# Mutating a helical minibinder against a Cellulomonas flavin reductase family protein

The binder covers a patch of strands and adjoining loops on a flavin reductase family protein from Cellulomonas, where hydrophobic side chains lie beside hydroxyl groups, exposed backbone and an aspartate. Every structure and outcome here is computed rather than measured.

Target sequence, possibly a single domain: MSLLTPPPTVDRETYRRVFREYAGDVIVVTLDGSDGPHGFTATSLTSVSAQPPIVSFVINEASSSWPALREAPTAVINLLDASHTDIARTFATHGADRFGAATPWHRLATGEPVLTLAPIALRVEITHRIPAGEQHVVLAQVSDVRVVGSREPLLYWAGDYRRIAS

Starting binder, 65 residues: SEQARENFPMAMFVMPVIEILESQAADLMEELEAQGGKNEGIKRQIRKKLYVVGLLKQAVRELLQ

Folding the sequences together gives this model.
Amino acid sequence: MSLLTPPPTVDRETYRRVFREYAGDVIVVTLDGSDGPHGFTATSLTSVSAQPPIVSFVINEASSSWPALREAPTAVINLLDASHTDIARTFATHGADRFGAATPWHRLATGEPVLTLAPIALRVEITHRIPAGEQHVVLAQVSDVRVVGSREPLLYWAGDYRRIAS
Amino acid sequence: SEQARENFPMAMFVMPVIEILESQAADLMEELEAQGGKNEGIKRQIRKKLYVVGLLKQAVRELLQ
Repeated sequence: MSLLTPPPTVDRETYRRVFREYAGDVIVVTLDGSDGPHGFTATSLTSVSAQPPIVSFVINEASSSWPALREAPTAVINLLDASHTDIARTFATHGADRFGAATPWHRLATGEPVLTLAPIALRVEITHRIPAGEQHVVLAQVSDVRVVGSREPLLYWAGDYRRIAS
Repeated sequence: SEQARENFPMAMFVMPVIEILESQAADLMEELEAQGGKNEGIKRQIRKKLYVVGLLKQAVRELLQ
């Protein structure tokens, strides 16, 4: 059952293909704050609904990105490739220069930062920030999907970043 | 309490989300079994959904206390 009824801007088949073929755990959420770009690594992305296209992810209130995410109307979910362990670590490291010269990124026309090398990016409109202890479960509707290459999933397992065995 | 009354609409919104995620996890468990229990990608999807379910159940408890 759909939890939201806004008009979808993302084709249902495209949305389902992204999640059907996504076996990885690791994403980076990026967003625009009043003080510049913010972003953090998460492993909690999951689909709630394909029609309308709704995803969830989790953020800890201790994250340096939480004050920005609390106020942001939109964000980008960057699905990482197995070759992107350095990016994943940077966005998981407190105090790292996340948007410095080592991180290729640019802004969407709507202002949100996006990681240039991410093979799949979801632009999302945040609808709910549901507190659960020191965490928030964030619900967001996908307004655009950009697929710019093939993707080998990046996994987080046993305390480290991994790829599916090859 | 007055806070619980004010939070009731949010709790009622969250409960269907829990049901949807649980149903999706159950469907994935069936798919995993059909594949002999060996698909690590499906296992990870199940774990992520159940993790979010646990947080949402905690959220409902906090909203209604």

The binder's first helix meets target V48, H128, I130 and L139. Its second runs from target D25, past S44 and T46, to V58, A132 and V137. Each variant is made from the incumbent, the best design so far, and compared with it.

## G41R

Binder G41, in the second helix, has no steady target contact. Benchmarked against the incumbent, the G41R variant ranks about equally for predicted binding. The arginine hydrogen-bonds to the backbone of target R20, while binder Q58 loses contact with target A132. The new bond brings no evident net gain, and the starting design stays.

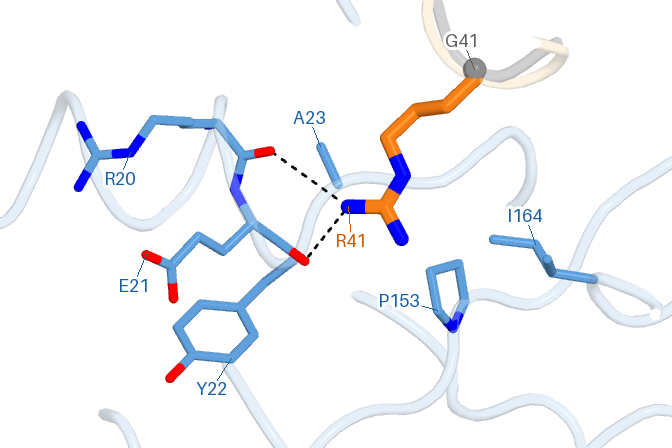
G41R near target R20, E21, Y22 and A23, with the old side chain gray, the new one orange and target residues blue. Here and below, any dashes link polar atoms that lie close in one sampled model; a bond that most other predictions lack is treated as absent in the text.

## G41R and Q45R

G41R now comes with a mutation at binder Q45, which grazes target T46. The variant's predicted affinity is far lower than the incumbent's, and the binder cannot be placed reliably. Since G41R alone is tolerated, adding Q45R is implicated, perhaps because it crowds more positive charge beside binder R44, K48 and K49.

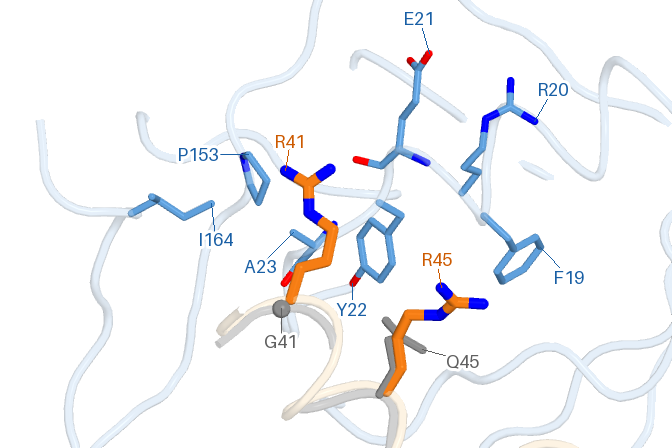
Q45R and G41R, laid onto the earlier design's pose, near target F19, R20, E21, Y22 and A23.

## A11T

Binder A11, in the first helix, makes no lasting contact with the target. In the presence of A11T, predicted binding is greatly diminished, and the docking arrangement becomes uncertain. Contacts do not explain this. Threonine is branched near the backbone and suits helices less than alanine, so it may disturb the binder's own fold.

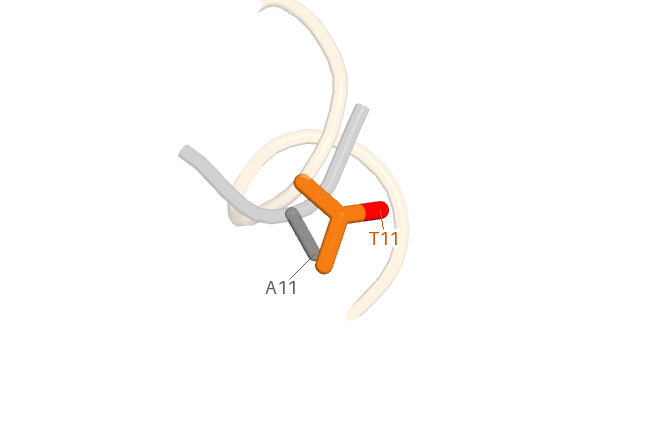
A11T laid onto the earlier design's pose, with no target residue close enough to draw.

## I20V and L21F

Binder I20 and L21 rest against target V48. Once I20V and L21F are introduced, the modelled interaction weakens sharply, leaving no dependable placement. Shortening one side chain while enlarging its neighbor may spoil the fit around the valine, though their effects cannot be separated.

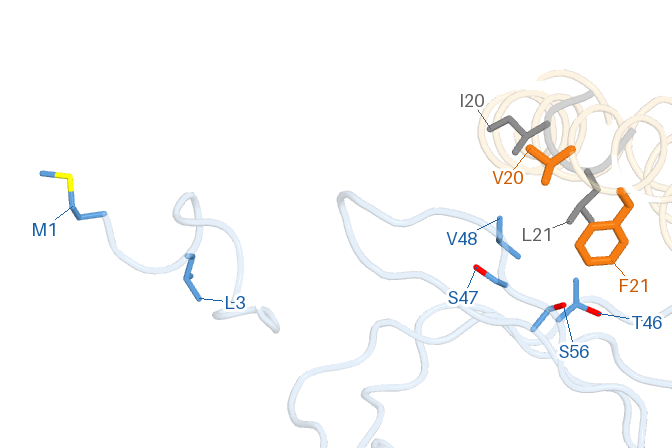
L21F and I20V near target T46, S47, V48 and S56.

## M12R and G41R

Neither binder M12, in the first helix, nor G41 holds a steady target contact. Against the incumbent, this pair ranks about the same for predicted binding, so it is not kept. R12 stays off the target, and R41 now hydrogen-bonds to the backbone of target E21 and A23. Its changing partners suggest a mobile side chain that contributes little.

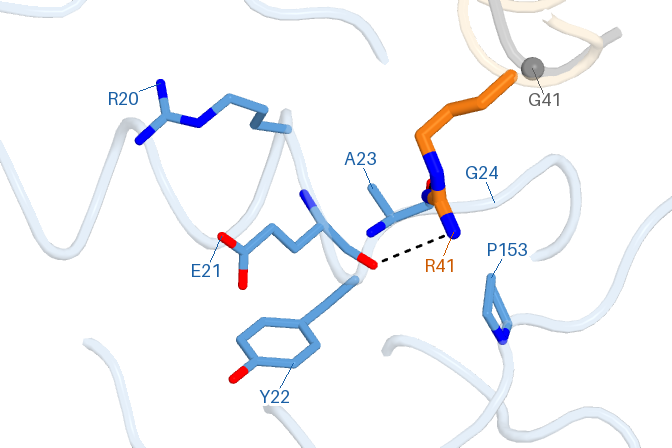
G41R near target R20, E21, Y22, A23 and G24.

## E19M

Binder E19, in the first helix, does not engage the target. The E19M variant's computed affinity is about the same as the incumbent's, and the incumbent stays. Methionine also finds no partner, and binder Q58 slips away from target A132. The charge at position 19 seems dispensable.

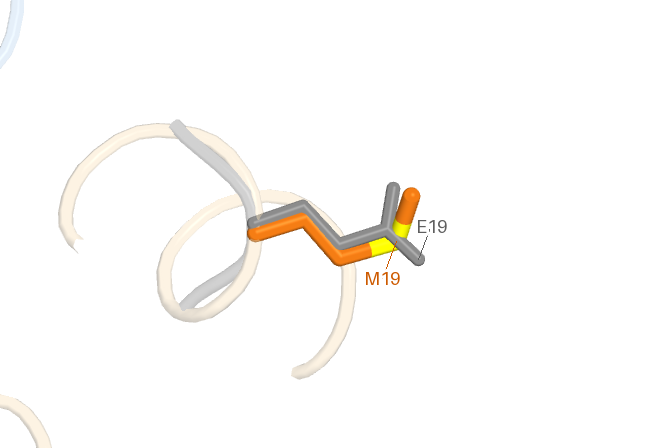
E19M, with no target residue close enough to draw.

## A59Y

Binder A59, in the second helix, lightly brushes target I130, P131 and A132. With A59Y present, predicted binding is much diminished, and no trustworthy complex emerges. The helix probably passes too close to this strand to accommodate an aromatic ring.

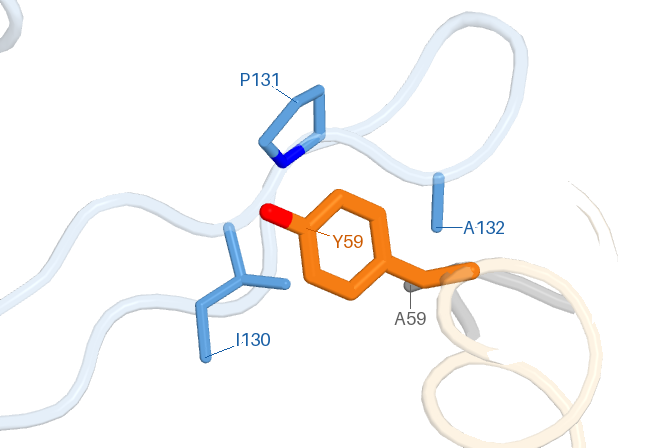
A59Y near target I130, P131 and A132.

## P9R

Binder P9, early in the first helix, has no steady target contact. Once P9R is introduced, the predicted interaction strengthens, and this variant becomes the incumbent. The arginine makes no steady contact either, so the benefit is probably indirect. Proline lacks a backbone amide hydrogen, and replacing it may steady the helix that carries F13 and V14.

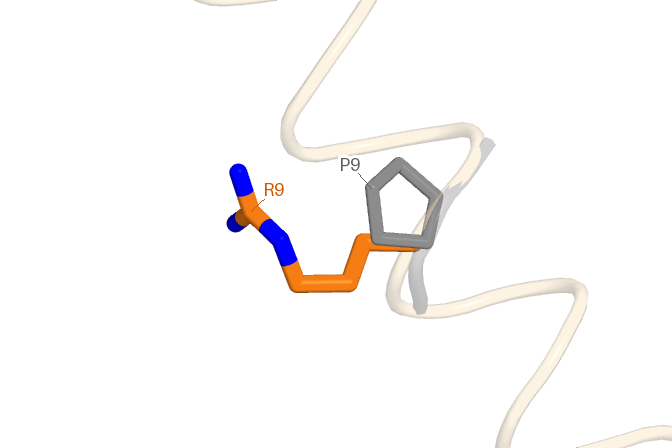
P9R, with no target residue close enough to draw.

## L55W and A59H

In the incumbent, binder L55 nestles among target V58, A132, Q135 and V137, and A59 lies against target A132. The variant with L55W and A59H ranks far lower for predicted binding, and its position on the target is unresolved. Both mutations put rings into a seemingly tight space, but neither can be blamed individually.

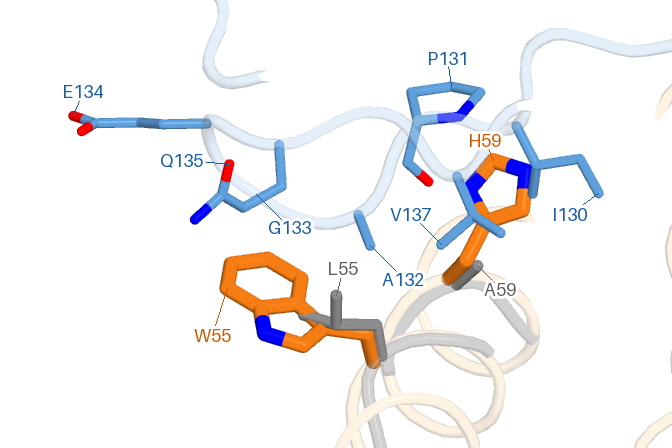
L55W and A59H, laid onto the earlier design's pose, near target I130, A132, Q135 and V137.

## L56M

Binder L56 sits against target I130 and V137. The L56M variant's predicted affinity is lower than the incumbent's. Methionine keeps V137 and reaches target L139 but gives up I130, while binder K48 loses its hydrogen bond to the backbone of target G24. Branched leucine likely fills this hydrophobic spot better than a longer, flexible chain.

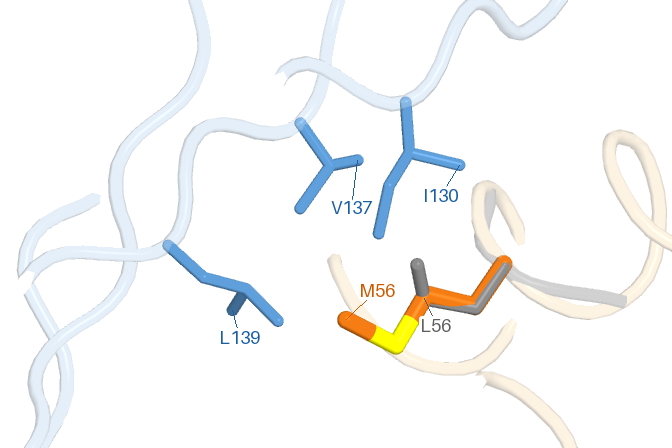
L56M near target I130, V137 and L139.

## K49Q

Binder K49 hydrogen-bonds to target T46 and the backbone of target S47. In the presence of K49Q, modelled binding falls steeply. Glutamine still touches T46, but the hydrogen bonds are gone. Although polar, it is shorter and uncharged, and apparently cannot stand in for lysine's terminal ammonium group.

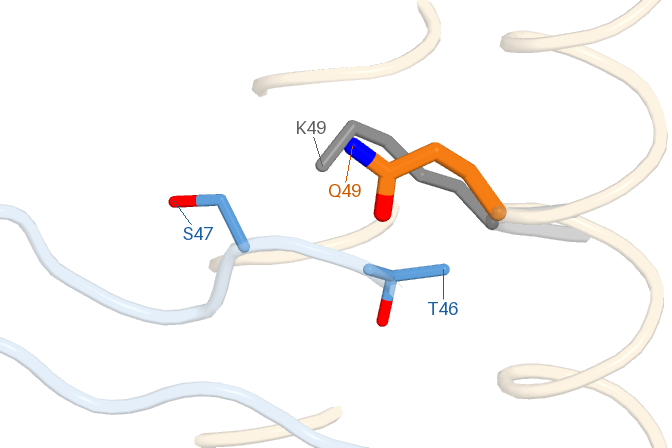
K49Q near target T46 and S47.

## K49Y

The same binder lysine, bonded to target T46 and S47, now becomes tyrosine. Once K49Y is introduced, the predicted interaction weakens greatly, and the binder has no convincing placement. Tyrosine has reach and a hydroxyl, but its rigid ring probably cannot follow lysine's path to these partners.

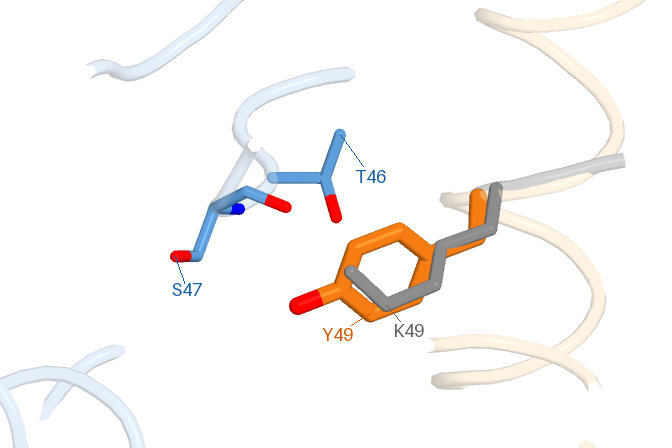
K49Y, laid onto the earlier design's pose, near target T46 and S47.

## K48E

Binder K48 hydrogen-bonds to the backbone of target G24 and L45 and leans on target S44. Benchmarked against the incumbent, K48E ranks lower for predicted binding. Glutamate cannot donate those bonds, and it brings negative charge close to target D25. Repulsion likely adds to the loss, which a new contact between binder R44 and target G24 does not offset.

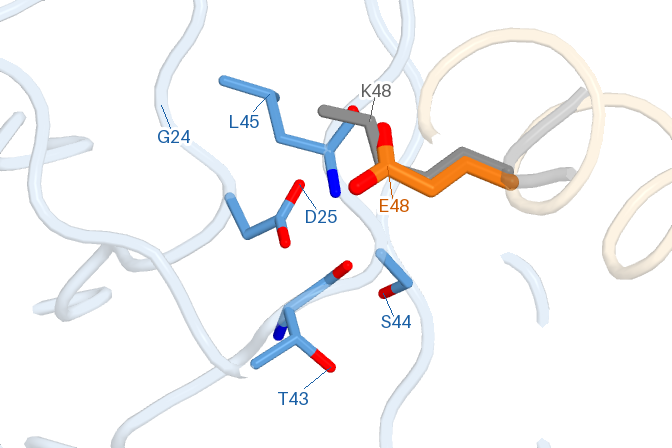
K48E near target G24, D25, S44 and L45.

## L21W and E62H

Binder L21 contacts target V48, and binder E62, late in the second helix, hydrogen-bonds to the backbone of target G133. With L21W and E62H, computed affinity is far below the incumbent's, and the complex is poorly defined. The earlier variant containing L21F also fared badly, hinting that rings fit poorly at position 21, but neither variant isolates that change.

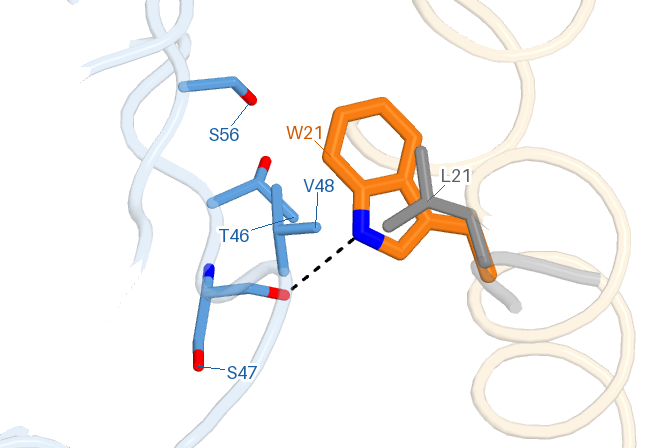
L21W near target T46, S47, V48 and S56.

## F8M and D27E

Binder F8 and D27, toward opposite ends of the first helix, have no steady target contacts. In the presence of F8M and D27E, predicted binding is enhanced, and both join P9R in the new incumbent. Neither new residue engages the target, so their contacts offer no explanation. Methionine and glutamate generally favor helices more than the residues they replace, which may help, but the credit belongs to the pair.

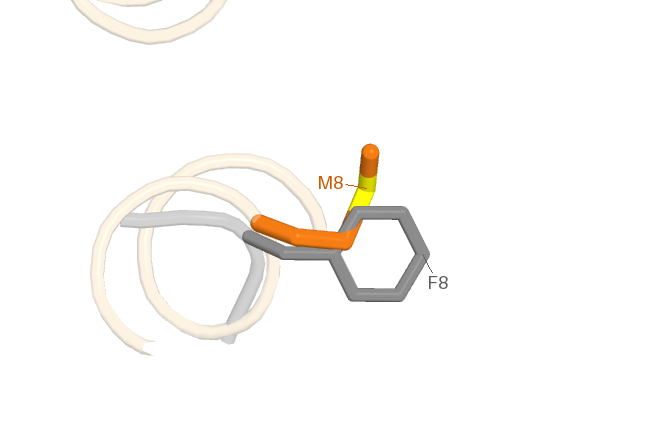
F8M, with no target residue close enough to draw.

## K49S

In this incumbent, binder K49 lies against target T46 and still hydrogen-bonds to it and to the S47 backbone. Once K49S is introduced, the modelled interaction weakens severely. Serine only skims T46. Binder I20 and Y51 lose contact with target V48 and S44, respectively, while binder M10 meets target H128 and binder K48 forms a salt bridge with target D25. Together with the glutamine and tyrosine results, this suggests that the site needs lysine's combination of reach, flexibility and charged tip.

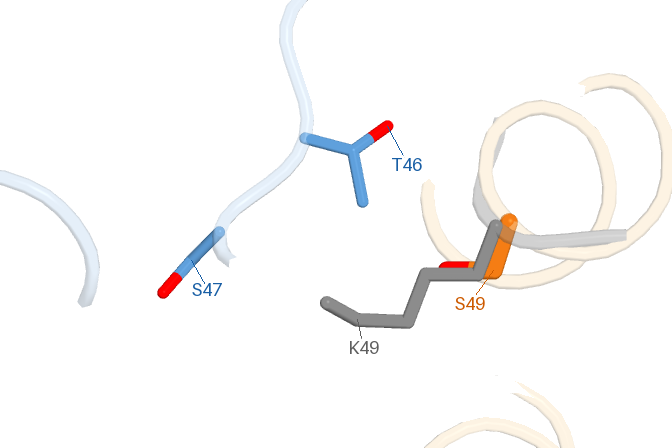
K49S near target T46 and S47.

## V14M and R44Y

Binder V14 touches target I130. Binder R44 forms a salt bridge with target D25, hydrogen-bonds to the target's A23 backbone and rests on target L155. Against the incumbent, V14M with R44Y ranks far lower for predicted binding.

M14 retains I130, while Y44 keeps only L155. Binder Q58 and E62 lose contact with target A132, although binder K48 gains a bond to the target's L45 backbone. Losing arginine's polar interactions is a plausible cause, but V14M may contribute.

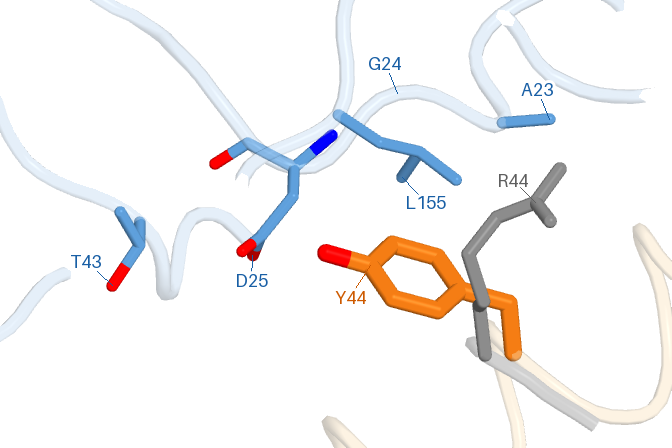
R44Y near target A23, G24, D25 and L155.

## F13Q and Y51F

Binder F13 lies against target H128 and L139. Binder Y51 contacts target S44 and V58 and hydrogen-bonds to target Q135. The predicted affinity of the variant with F13Q and Y51F is far lower than the incumbent's.

Q13 hydrogen-bonds to H128 but leaves L139, and F51 keeps only V58. Binder K48 gains a salt bridge to target D25, while binder R44 and E62 lose their links to target A23 and A132, respectively. The missing ring at 13, the missing hydroxyl at 51, or both could be responsible.

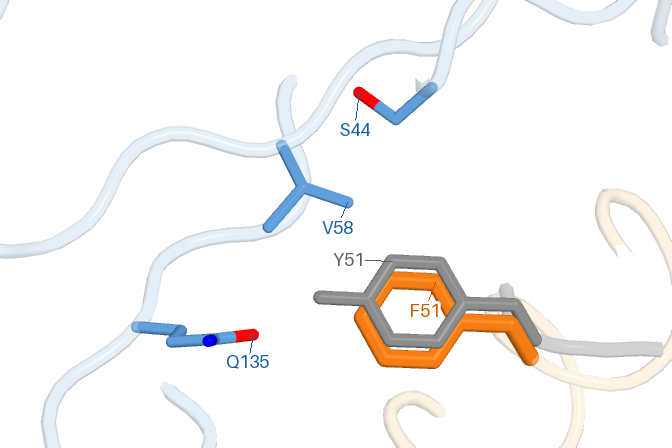
Y51F near target S44, V58 and Q135.

## L55I

Binder L55 fits among target V58, A132, Q135 and V137. With L55I present, predicted binding is greatly diminished. Isoleucine retains V58 and V137 but loses A132 and Q135. Binder R44 also loses its bond to the target's A23 backbone, while binder K48 gains one to that of target L45. Isoleucine matches leucine in size but branches closer to the backbone, so shape appears to matter here as well as hydrophobicity.

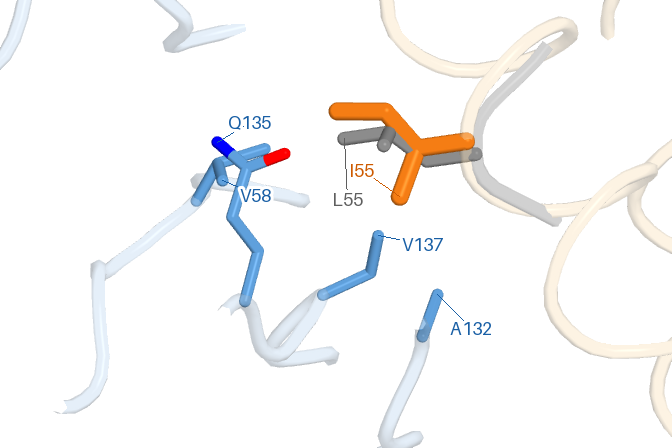
L55I near target V58, A132, Q135 and V137.

## The best design and what the target wants

The best design carries F8M, P9R and D27E: SEQARENMRMAMFVMPVIEILESQAAELMEELEAQGGKNEGIKRQIRKKLYVVGLLKQAVRELLQ

It ranks far above the starting design for predicted binding, and its interface is modelled with confidence.

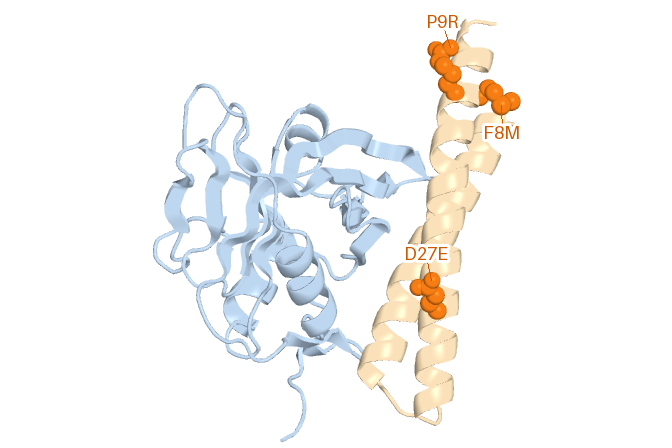
The whole final complex, with the target pale blue, the binder pale orange and side chains that differ from the start as orange spheres.

The predictions favor keeping the original contact residues, since the gains come from first-helix positions with no steady target contact, possibly through a steadier helix. Such positions are not all free to vary, as A11T shows.

On the polar side, the predictions favor lysine at binder position 49 for target T46 and S47, and a positively charged hydrogen-bond donor at 48 near target G24 and D25. On the hydrophobic side, they favor leucine at binder positions 55 and 56, fitted against target V58, A132, I130 and V137, with a small residue at 59.

Support for the other contacts is less direct, because they change only in pairs. It points to binder R44 for target D25, an aromatic ring at 13 for target H128 and L139, tyrosine at 51 for target Q135, and aliphatic side chains at 20 and 21 around target V48.

The predictions argue against negative charge beside target D25, bulky rings against the target strand around A132, an arginine at binder 45 alongside one at 41, and even conservative-looking swaps at the binder's fitted leucines.